Biochemist: The target is the lipoprotein HlpB from Pasteurella: MKKITQLSLVTCFALSLIACDNASNTPKTTEPAPKAEITLSPQEQFRKDYEAFETWQNTTDQRMNKEVDGLQQKVAQIESGKQLSPEEINTLISNLRTQIQASSAELDGLQLKDADVLLLAEKTKAAHSAAIDMLELVVKATANPLEKAQKDLASLEAKLNEMDKLHAEMETQKEKLKQQYQQK

The starting design, our first baseline, is a 93-residue minibinder: MREDRDKDKEDEEERRRRKEFRGGRFFNFVFRLAMIIIRQRIKEPEREDEDEDDKKVRKEFLGKMRKLLMKKKEKQVKKSEKRRRRKIKEEEE

In silico complex, binder last:
Amino acid sequence: MKKITQLSLVTCFALSLIACDNASNTPKTTEPAPKAEITLSPQEQFRKDYEAFETWQNTTDQRMNKEVDGLQQKVAQIESGKQLSPEEINTLISNLRTQIQASSAELDGLQLKDADVLLLAEKTKAAHSAAIDMLELVVKATANPLEKAQKDLASLEAKLNEMDKLHAEMETQKEKLKQQYQQK
Amino acid sequence: MREDRDKDKEDEEERRRRKEFRGGRFFNFVFRLAMIIIRQRIKEPEREDEDEDDKKVRKEFLGKMRKLLMKKKEKQVKKSEKRRRRKIKEEEE
Repeated sequence: MKKITQLSLVTCFALSLIACDNASNTPKTTEPAPKAEITLSPQEQFRKDYEAFETWQNTTDQRMNKEVDGLQQKVAQIESGKQLSPEEINTLISNLRTQIQASSAELDGLQLKDADVLLLAEKTKAAHSAAIDMLELVVKATANPLEKAQKDLASLEAKLNEMDKLHAEMETQKEKLKQQYQQK
Repeated sequence: MREDRDKDKEDEEERRRRKEFRGGRFFNFVFRLAMIIIRQRIKEPEREDEDEDDKKVRKEFLGKMRKLLMKKKEKQVKKSEKRRRRKIKEEEE
């Protein structure tokens, strides 16, 4: 009875020591340790990807702020009673789409690997694209308001709802990752 | 007898507000541009060949578009204010 119990306890302790050694990365030194040195840990990957995303977002925001500053003169002219031509409106929207497409390509080029940061990146790109799509729908709907008005209004409302959802999801994910990043 | 400390506090508050709207500056600009386009079309001089019924339908449609955009903008502003109040409360705790 006692000897069998001691053998069972010794076996359990030996298994626990093997499990502790596995959890302490001792087998990694003999077997997988070189692989751990080649690849980042999940926490290290997250921090690297989050910092890369934040740098990209700051650069993108600065670029967008420059665009807004460049448009302030046109905005003042519109508010003083001057009108933008259809060509000027289309050029503004085309320039915004080109900038968003370039910014999205830069983001893709970061080759983010962390799933949570990738989700934020996907939501951000989709939200930017939906916003430009909304502008294009406004231009289309305002050009021919009578015959397709109900269909164009429904399309605009659907795009606004999509844009709201994506923006909210993007902000929620961004806050989540910010809090995760600030933890150690 | 104002100190540079007071200016630094004002700059910090402005930076904090900027952080809360960082992802939203693009969206705020997009909404503003959409509203400008709609308002421009509402104020457009009436065309000689447009009858009064068509003018009324056009104005009603443009008004509905404006209301849709205003409603969404107000919802976004309310969400941003709610998050800012939550962050302030968390910092006080």

Where do they meet?

Structural biologist: The binder's second and third helices lie across a largely helical, hydrophobic surface that includes target Leu135, Val138 and Leu160, with polar residues around it. All structures and binding outcomes here are computed, and none has been measured.

Biochemist: Are Phe61Ile and Lys64Gln in the binder good or bad for binding?

Structural biologist: Neither, by prediction, so the baseline stays. In the third helix, Phe61 touches target Ala141, Pro145, Ala149 and Leu153, while the smaller isoleucine keeps only Ala149. Gln64 rests on target Leu153 as the lysine does. The ring's extra reach appears dispensable.

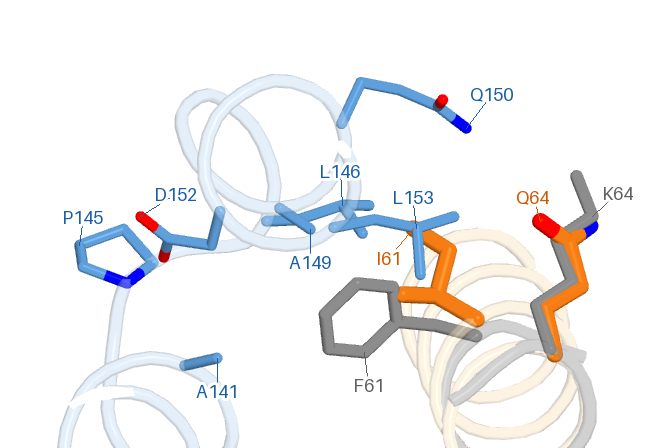
Phe61Ile and Lys64Gln near target Ala149 and Leu153, with old side chains gray, new ones orange and target residues blue. The close-ups each come from a single predicted structure, whose polar contacts are dashed; a bond that most other predictions lack is treated as absent in the text.

Biochemist: Are Leu33Arg and Leu69Pro likely to hurt the interaction?

Structural biologist: Yes, predicted binding is far worse. Originally, second-helix Leu33 meets target Leu135 and third-helix Leu69 meets target Leu160. The mutant cannot be placed reliably, so its contacts are unknown. A charge in a greasy patch or a proline in a helix could each be responsible.

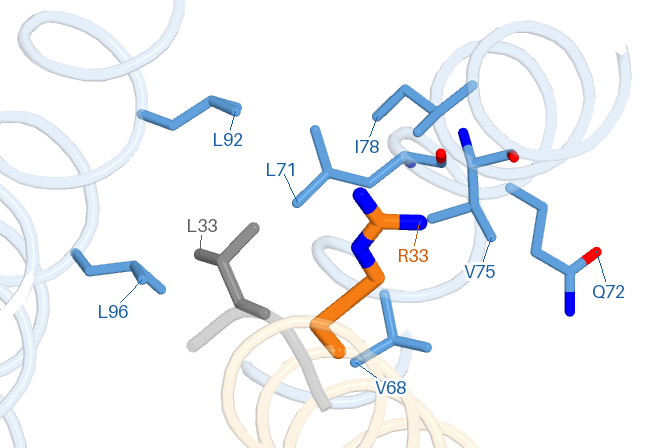
Leu33Arg laid onto the baseline pose, near target Val75, Leu92 and Leu96.

Biochemist: Does the mutant with Lys43Arg and Lys79Leu outperform the baseline?

Structural biologist: No, they are predicted to perform alike. At binder position 43, in the second helix, either side chain only grazes target Gln83. Third-helix Lys79 brushes target Ala168, and leucine finds no lasting partner. Both positions seem peripheral in this design.

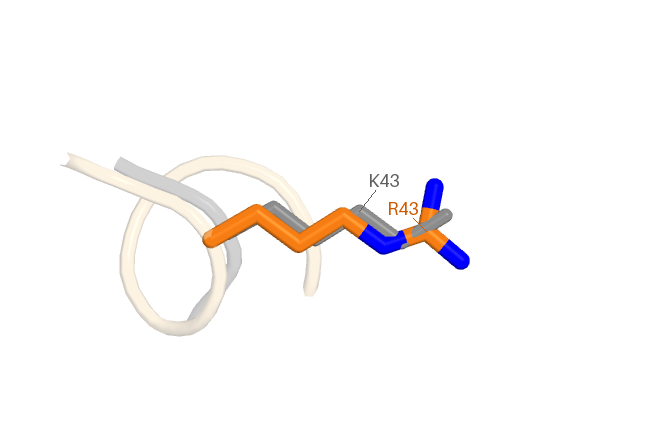
Lys43Arg, with no target residue close enough to be drawn.

Biochemist: Do Arg25Ala and Arg58Met cost us anything?

Structural biologist: No, computed binding holds, although the pose shifts. In the second helix, Ala25 gives up arginine's hydrogen bond to target Asn65 and sits against Asp61 and Met64. In the third, position 58 moves from target Pro145 to Ala141 and Thr142. New backbone hydrogen bonds elsewhere may offset the losses. Neither substitution is kept.

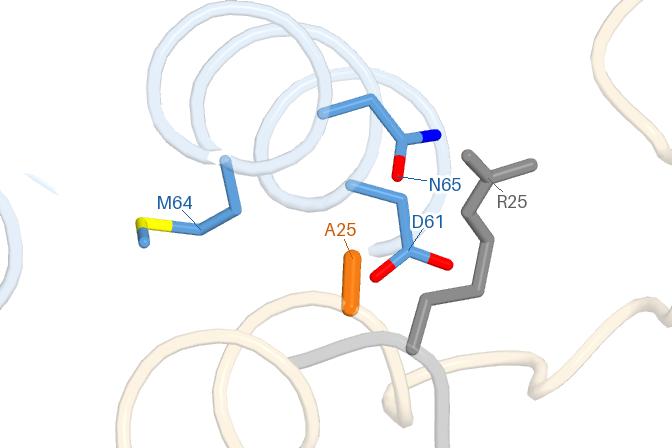
Arg25Ala beside target Asp61, Met64 and Asn65.

Biochemist: Could Phe31Tyr, Ile36Ala and Glu44Gln cost the binder some of its grip?

Structural biologist: No, the modelled grip tightens, and this becomes the baseline. In the second helix, Tyr31 keeps the ring's contacts with target Leu160 and Met163 and adds a hydrogen bond to Asp164, a good match for a spot where hydrophobic surface meets an acid. Ala36 loses target Val75 but retains Ile78. In the loop, Gln44 hydrogen-bonds to target Gln83, which glutamate hardly reaches. Either new bond could help, but the substitutions arrive together, so none gets sole credit.

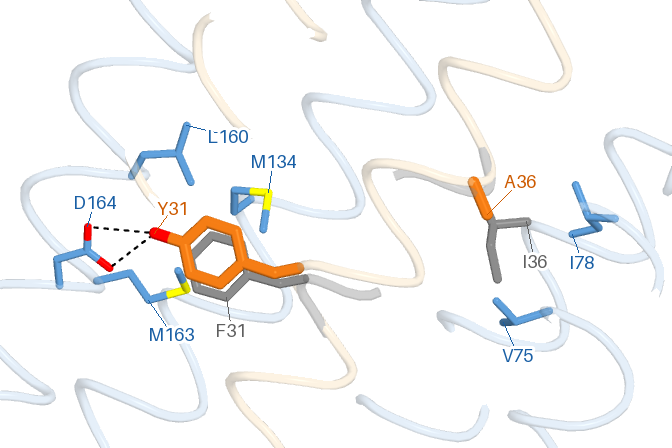
Phe31Tyr and Ile36Ala with target Val75, Ile78, Leu160, Met163 and Asp164.

Biochemist: Good or bad for binding: Val30Thr with Leu68Phe?

Structural biologist: Bad, the prediction says. Second-helix Thr30 keeps valine's contacts with target Ala131 and Leu135, but brings a hydroxyl into nonpolar surroundings. Third-helix Leu68 lies against target Leu156, Glu157 and Leu160, and phenylalanine loses Leu156. The cost may come from burying a polar group, from the ring's fit, or both.

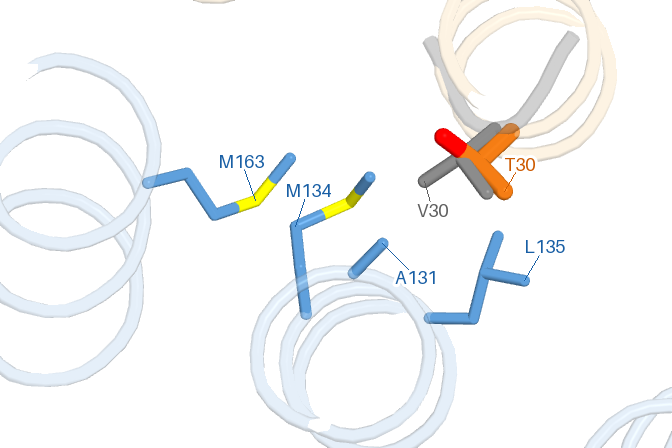
Val30Thr near target Ala131, Met134 and Leu135.

Biochemist: Would you expect Leu33Ile, Ile37Val and Leu68Ala to hurt the interaction?

Structural biologist: Yes, they are predicted to weaken it. The second helix keeps its partners: Ile33 holds target Leu135 and adds Leu92, while Val37 still meets target Ile89 and Val138. Ala68, however, loses target Leu156 and scarcely reaches Glu157 and Leu160. That lost packing is a plausible cause, though it isn't isolated.

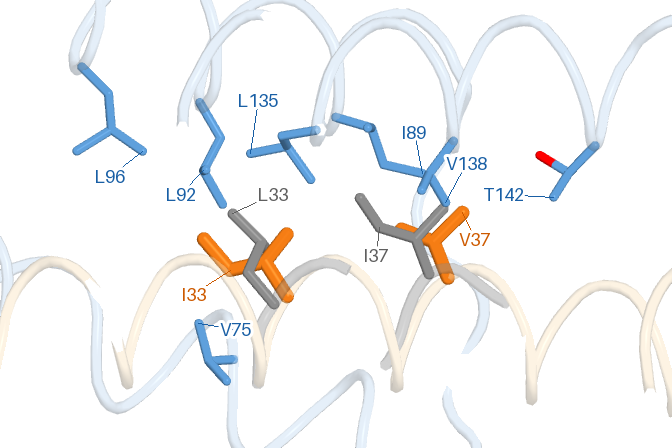
Ile37Val and Leu33Ile among target Ile89, Leu92, Leu135 and Val138.

Biochemist: Does the mutant carrying Met65Val and Leu68Arg beat the baseline?

Structural biologist: No, it is predicted to underperform. Third-helix Met65 spans target Val138, Ala141, Thr142 and Leu156, whereas valine reaches only Leu156. Arg68 gains a salt bridge to target Glu157 and a hydrogen bond to Asn161, keeping Leu160 but losing Leu156. The polar gains apparently fail to repay the packing lost here and elsewhere.

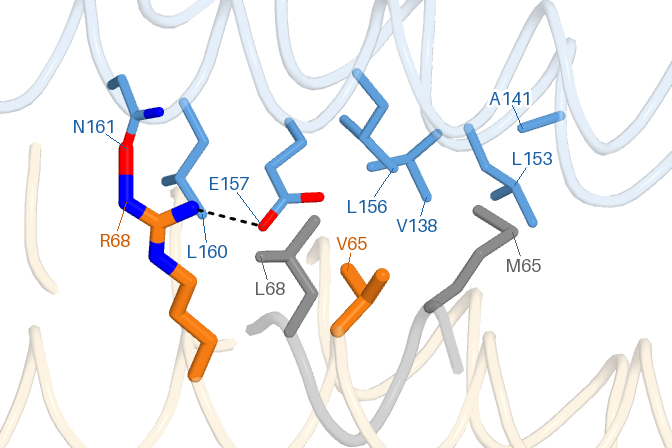
Leu68Arg and Met65Val with target Val138, Leu156, Glu157 and Asn161.

Biochemist: Do we lose any binding with Tyr31Ala and Leu62Gly?

Structural biologist: Yes, computed binding drops. Ala31 has none of tyrosine's contacts with target Leu160, Met163 and Asp164, and third-helix Gly62 lets go of target Thr142. Glycine also tends to destabilize helices, so either truncation could matter.

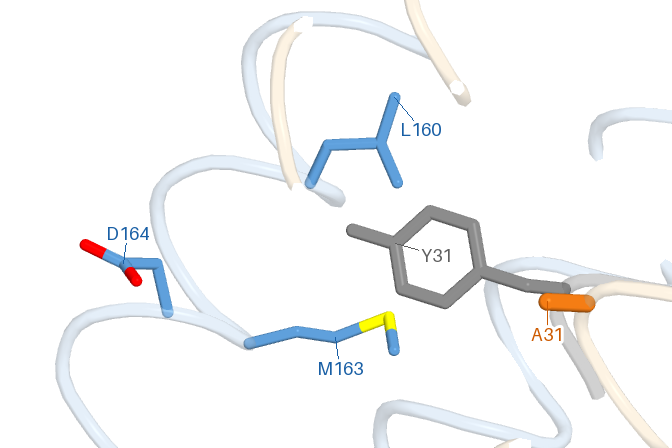
Tyr31Ala opposite target Leu160, Met163 and Asp164.

Biochemist: Could Gly24Tyr, Gln40Tyr and Phe61Gln loosen the grip?

Structural biologist: No, the predicted grip stays as before, and so does the baseline. Tyr24 reaches from a loop to target His167 and Glu171, where glycine has no stable contact. Second-helix Tyr40 keeps the hydrogen bond to target Leu84's backbone and picks up Ile78, but hydrogen bonds to target Gln83 disappear. Gln61 retains only target Ala149, as isoleucine does. Gains and losses may cancel.

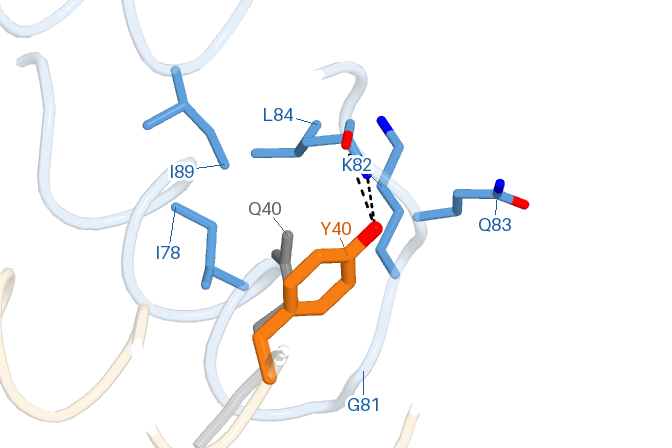
Gln40Tyr beside target Ile78, Gln83 and Leu84.

Biochemist: Are Glu20Lys, Phe27Trp and Arg32Phe good or bad for binding?

Structural biologist: Neither, as modelled, so they aren't kept. Position 20, in the binder's first helix, has no regular partner either way. In the second helix, Trp27 keeps phenylalanine's contacts, including target Ala127, His128 and His167, and adds a hydrogen bond to His167. Phe32 stays on target Val75 but loses the salt bridge to Glu79. Binder Arg39 takes that over, perhaps cushioning the change.

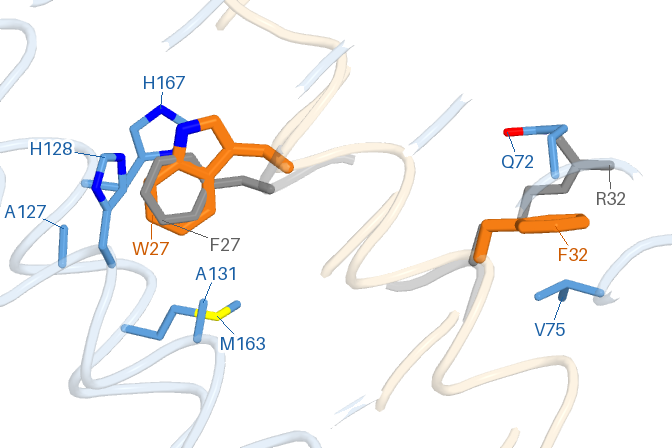
Phe27Trp and Arg32Phe with target Val75, Ala127, His128 and His167.

Biochemist: Is the interaction likely to suffer from Arg41Ala and Met65Leu?

Structural biologist: No, it is expected to stay about the same, leaving the baseline unchanged. Second-helix Ala41 still touches target Thr142, without arginine's hydrogen bond to its backbone. Leu65 exchanges methionine's partners for target Leu153. The contacts don't explain why these losses are tolerated.

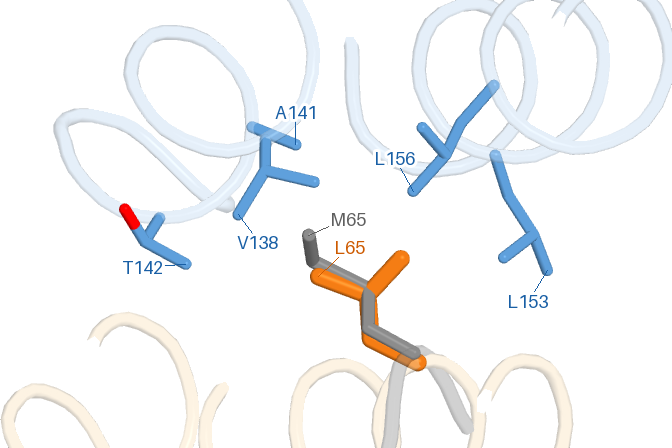
Met65Leu near target Val138, Thr142, Leu153 and Leu156.

Biochemist: Does the mutant with Leu33His, Ala34Pro and Gln40Ser outperform the baseline?

Structural biologist: No, it falls far short in the prediction. His33 loses target Leu135 and only skims Gln72 and Val75. Pro34 shifts from target Met134 to Leu135 and Val138. Ser40 touches target Ile78 but gives up the hydrogen bonds with Gln83 and Leu84. Proline may distort the second helix, which carries all three, and histidine is probably too polar to replace leucine.

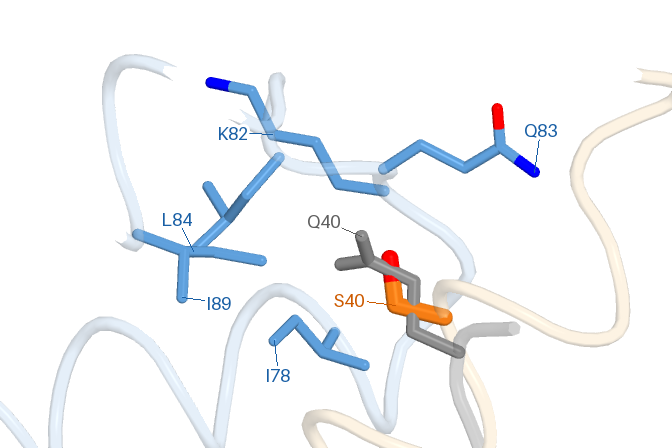
Gln40Ser near target Ile78, Gln83 and Leu84.

Biochemist: Is there a cost to Glu20Gln, Tyr31Gly and Leu33Val?

Structural biologist: Yes, predicted binding weakens. Binder position 20 remains without a partner, and Val33 keeps target Leu135 while adding Leu92. Gly31 loses the ring's packing and the bond to target Asp164. As with alanine there, this suggests the tyrosine matters to this baseline, though neither mutant removes it alone.

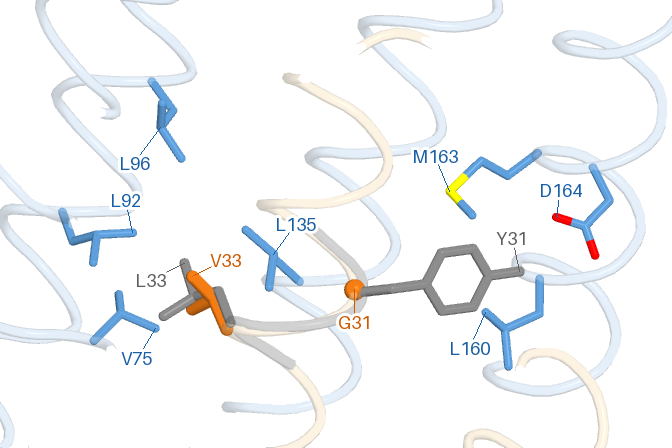
Leu33Val and Tyr31Gly with target Leu92, Leu135, Leu160 and Asp164.

Biochemist: Could Lys72Tyr and Arg83Lys cost the binder some grip?

Structural biologist: No, the computed grip tightens, and both third-helix substitutions join the baseline. Lys72 touches target Leu160 and hydrogen-bonds to Asn161; tyrosine drops that bond and spreads over Leu160, Met163 and Asp164. Lys83 just brushes target Glu171, where arginine has no consistent contact. Elsewhere, binder Arg22 gains salt bridges to target Asp164 and Glu171, while binder Tyr31 comes off Leu160 and Met163. The new ring seems to take over that patch, although its own contribution isn't isolated.

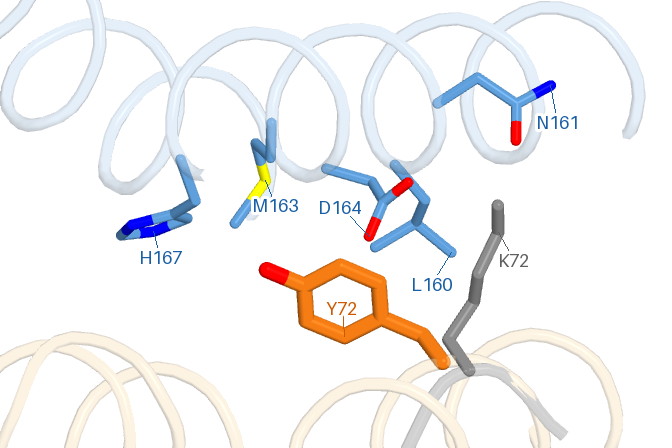
Lys72Tyr against target Leu160, Asn161, Met163 and Asp164.

Biochemist: Good or bad for binding: Val30Leu, Lys64Val and Lys79Gln?

Structural biologist: Neither, by prediction, so the baseline stands. Leu30 keeps target Ala131 and trades Leu135 for Ile132, one hydrophobic partner for another. Val64 touches target Leu153 just as lysine does. Gln79 loses the salt bridge that lysine makes with target Asp164 in this baseline, suggesting that bridge is not essential.

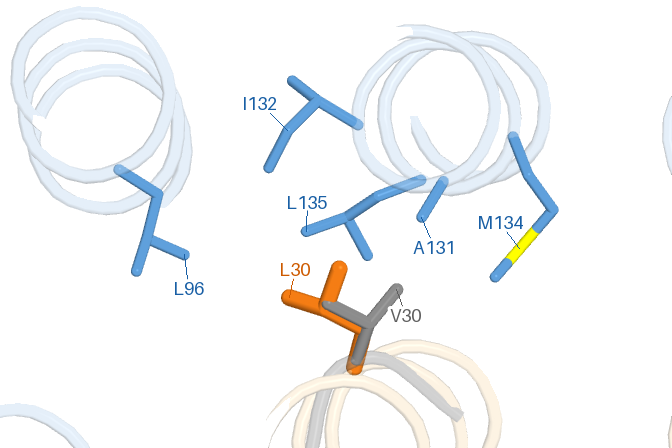
Val30Leu beside target Ala131, Ile132 and Leu135.

Biochemist: Which design is best overall?

Structural biologist: The one carrying Phe31Tyr, Ile36Ala, Glu44Gln, Lys72Tyr and Arg83Lys. It is predicted to bind far better than the start, with a confidently modelled interface: MREDRDKDKEDEEERRRRKEFRGGRFFNFVYRLAMAIIRQRIKQPEREDEDEDDKKVRKEFLGKMRKLLMKYKEKQVKKSEKKRRRKIKEEEE

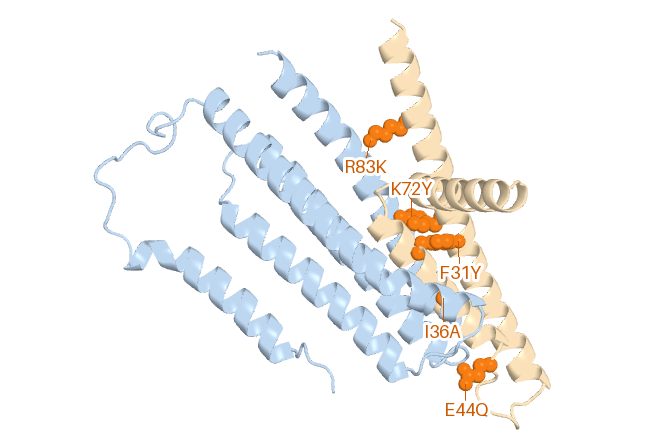
The final complex, with the target pale blue, the binder pale orange and side chains that differ from the start as orange spheres.

Biochemist: What does this target want from a binder?

Structural biologist: The predictions favor two intact helices with hydrophobic faces. On the binder's second helix, Phe26, Phe27 and Phe29 supply rings, while Val30, Leu33, Ile37 and Ile38 cover target Leu135 and Val138. On the third, Met65 and Leu68 supply long nonpolar side chains near target Leu156. Leucine is tolerated at binder position 65, but every mutant replacing Leu33 or Leu68 fares worse, always with other substitutions alongside.

Both improvements put a tyrosine, from binder position 31 or 72, against target Leu160, Met163 and Asp164. Polar contacts surround this core, such as binder Arg22 with target Glu171, and binder positions 25, 41, 61 and 64 appear forgiving. The predictions argue against prolines in the contact helices, polar or charged residues at binder positions 30, 33 and 68, and stripping away the ring at 31 while it covers target Leu160.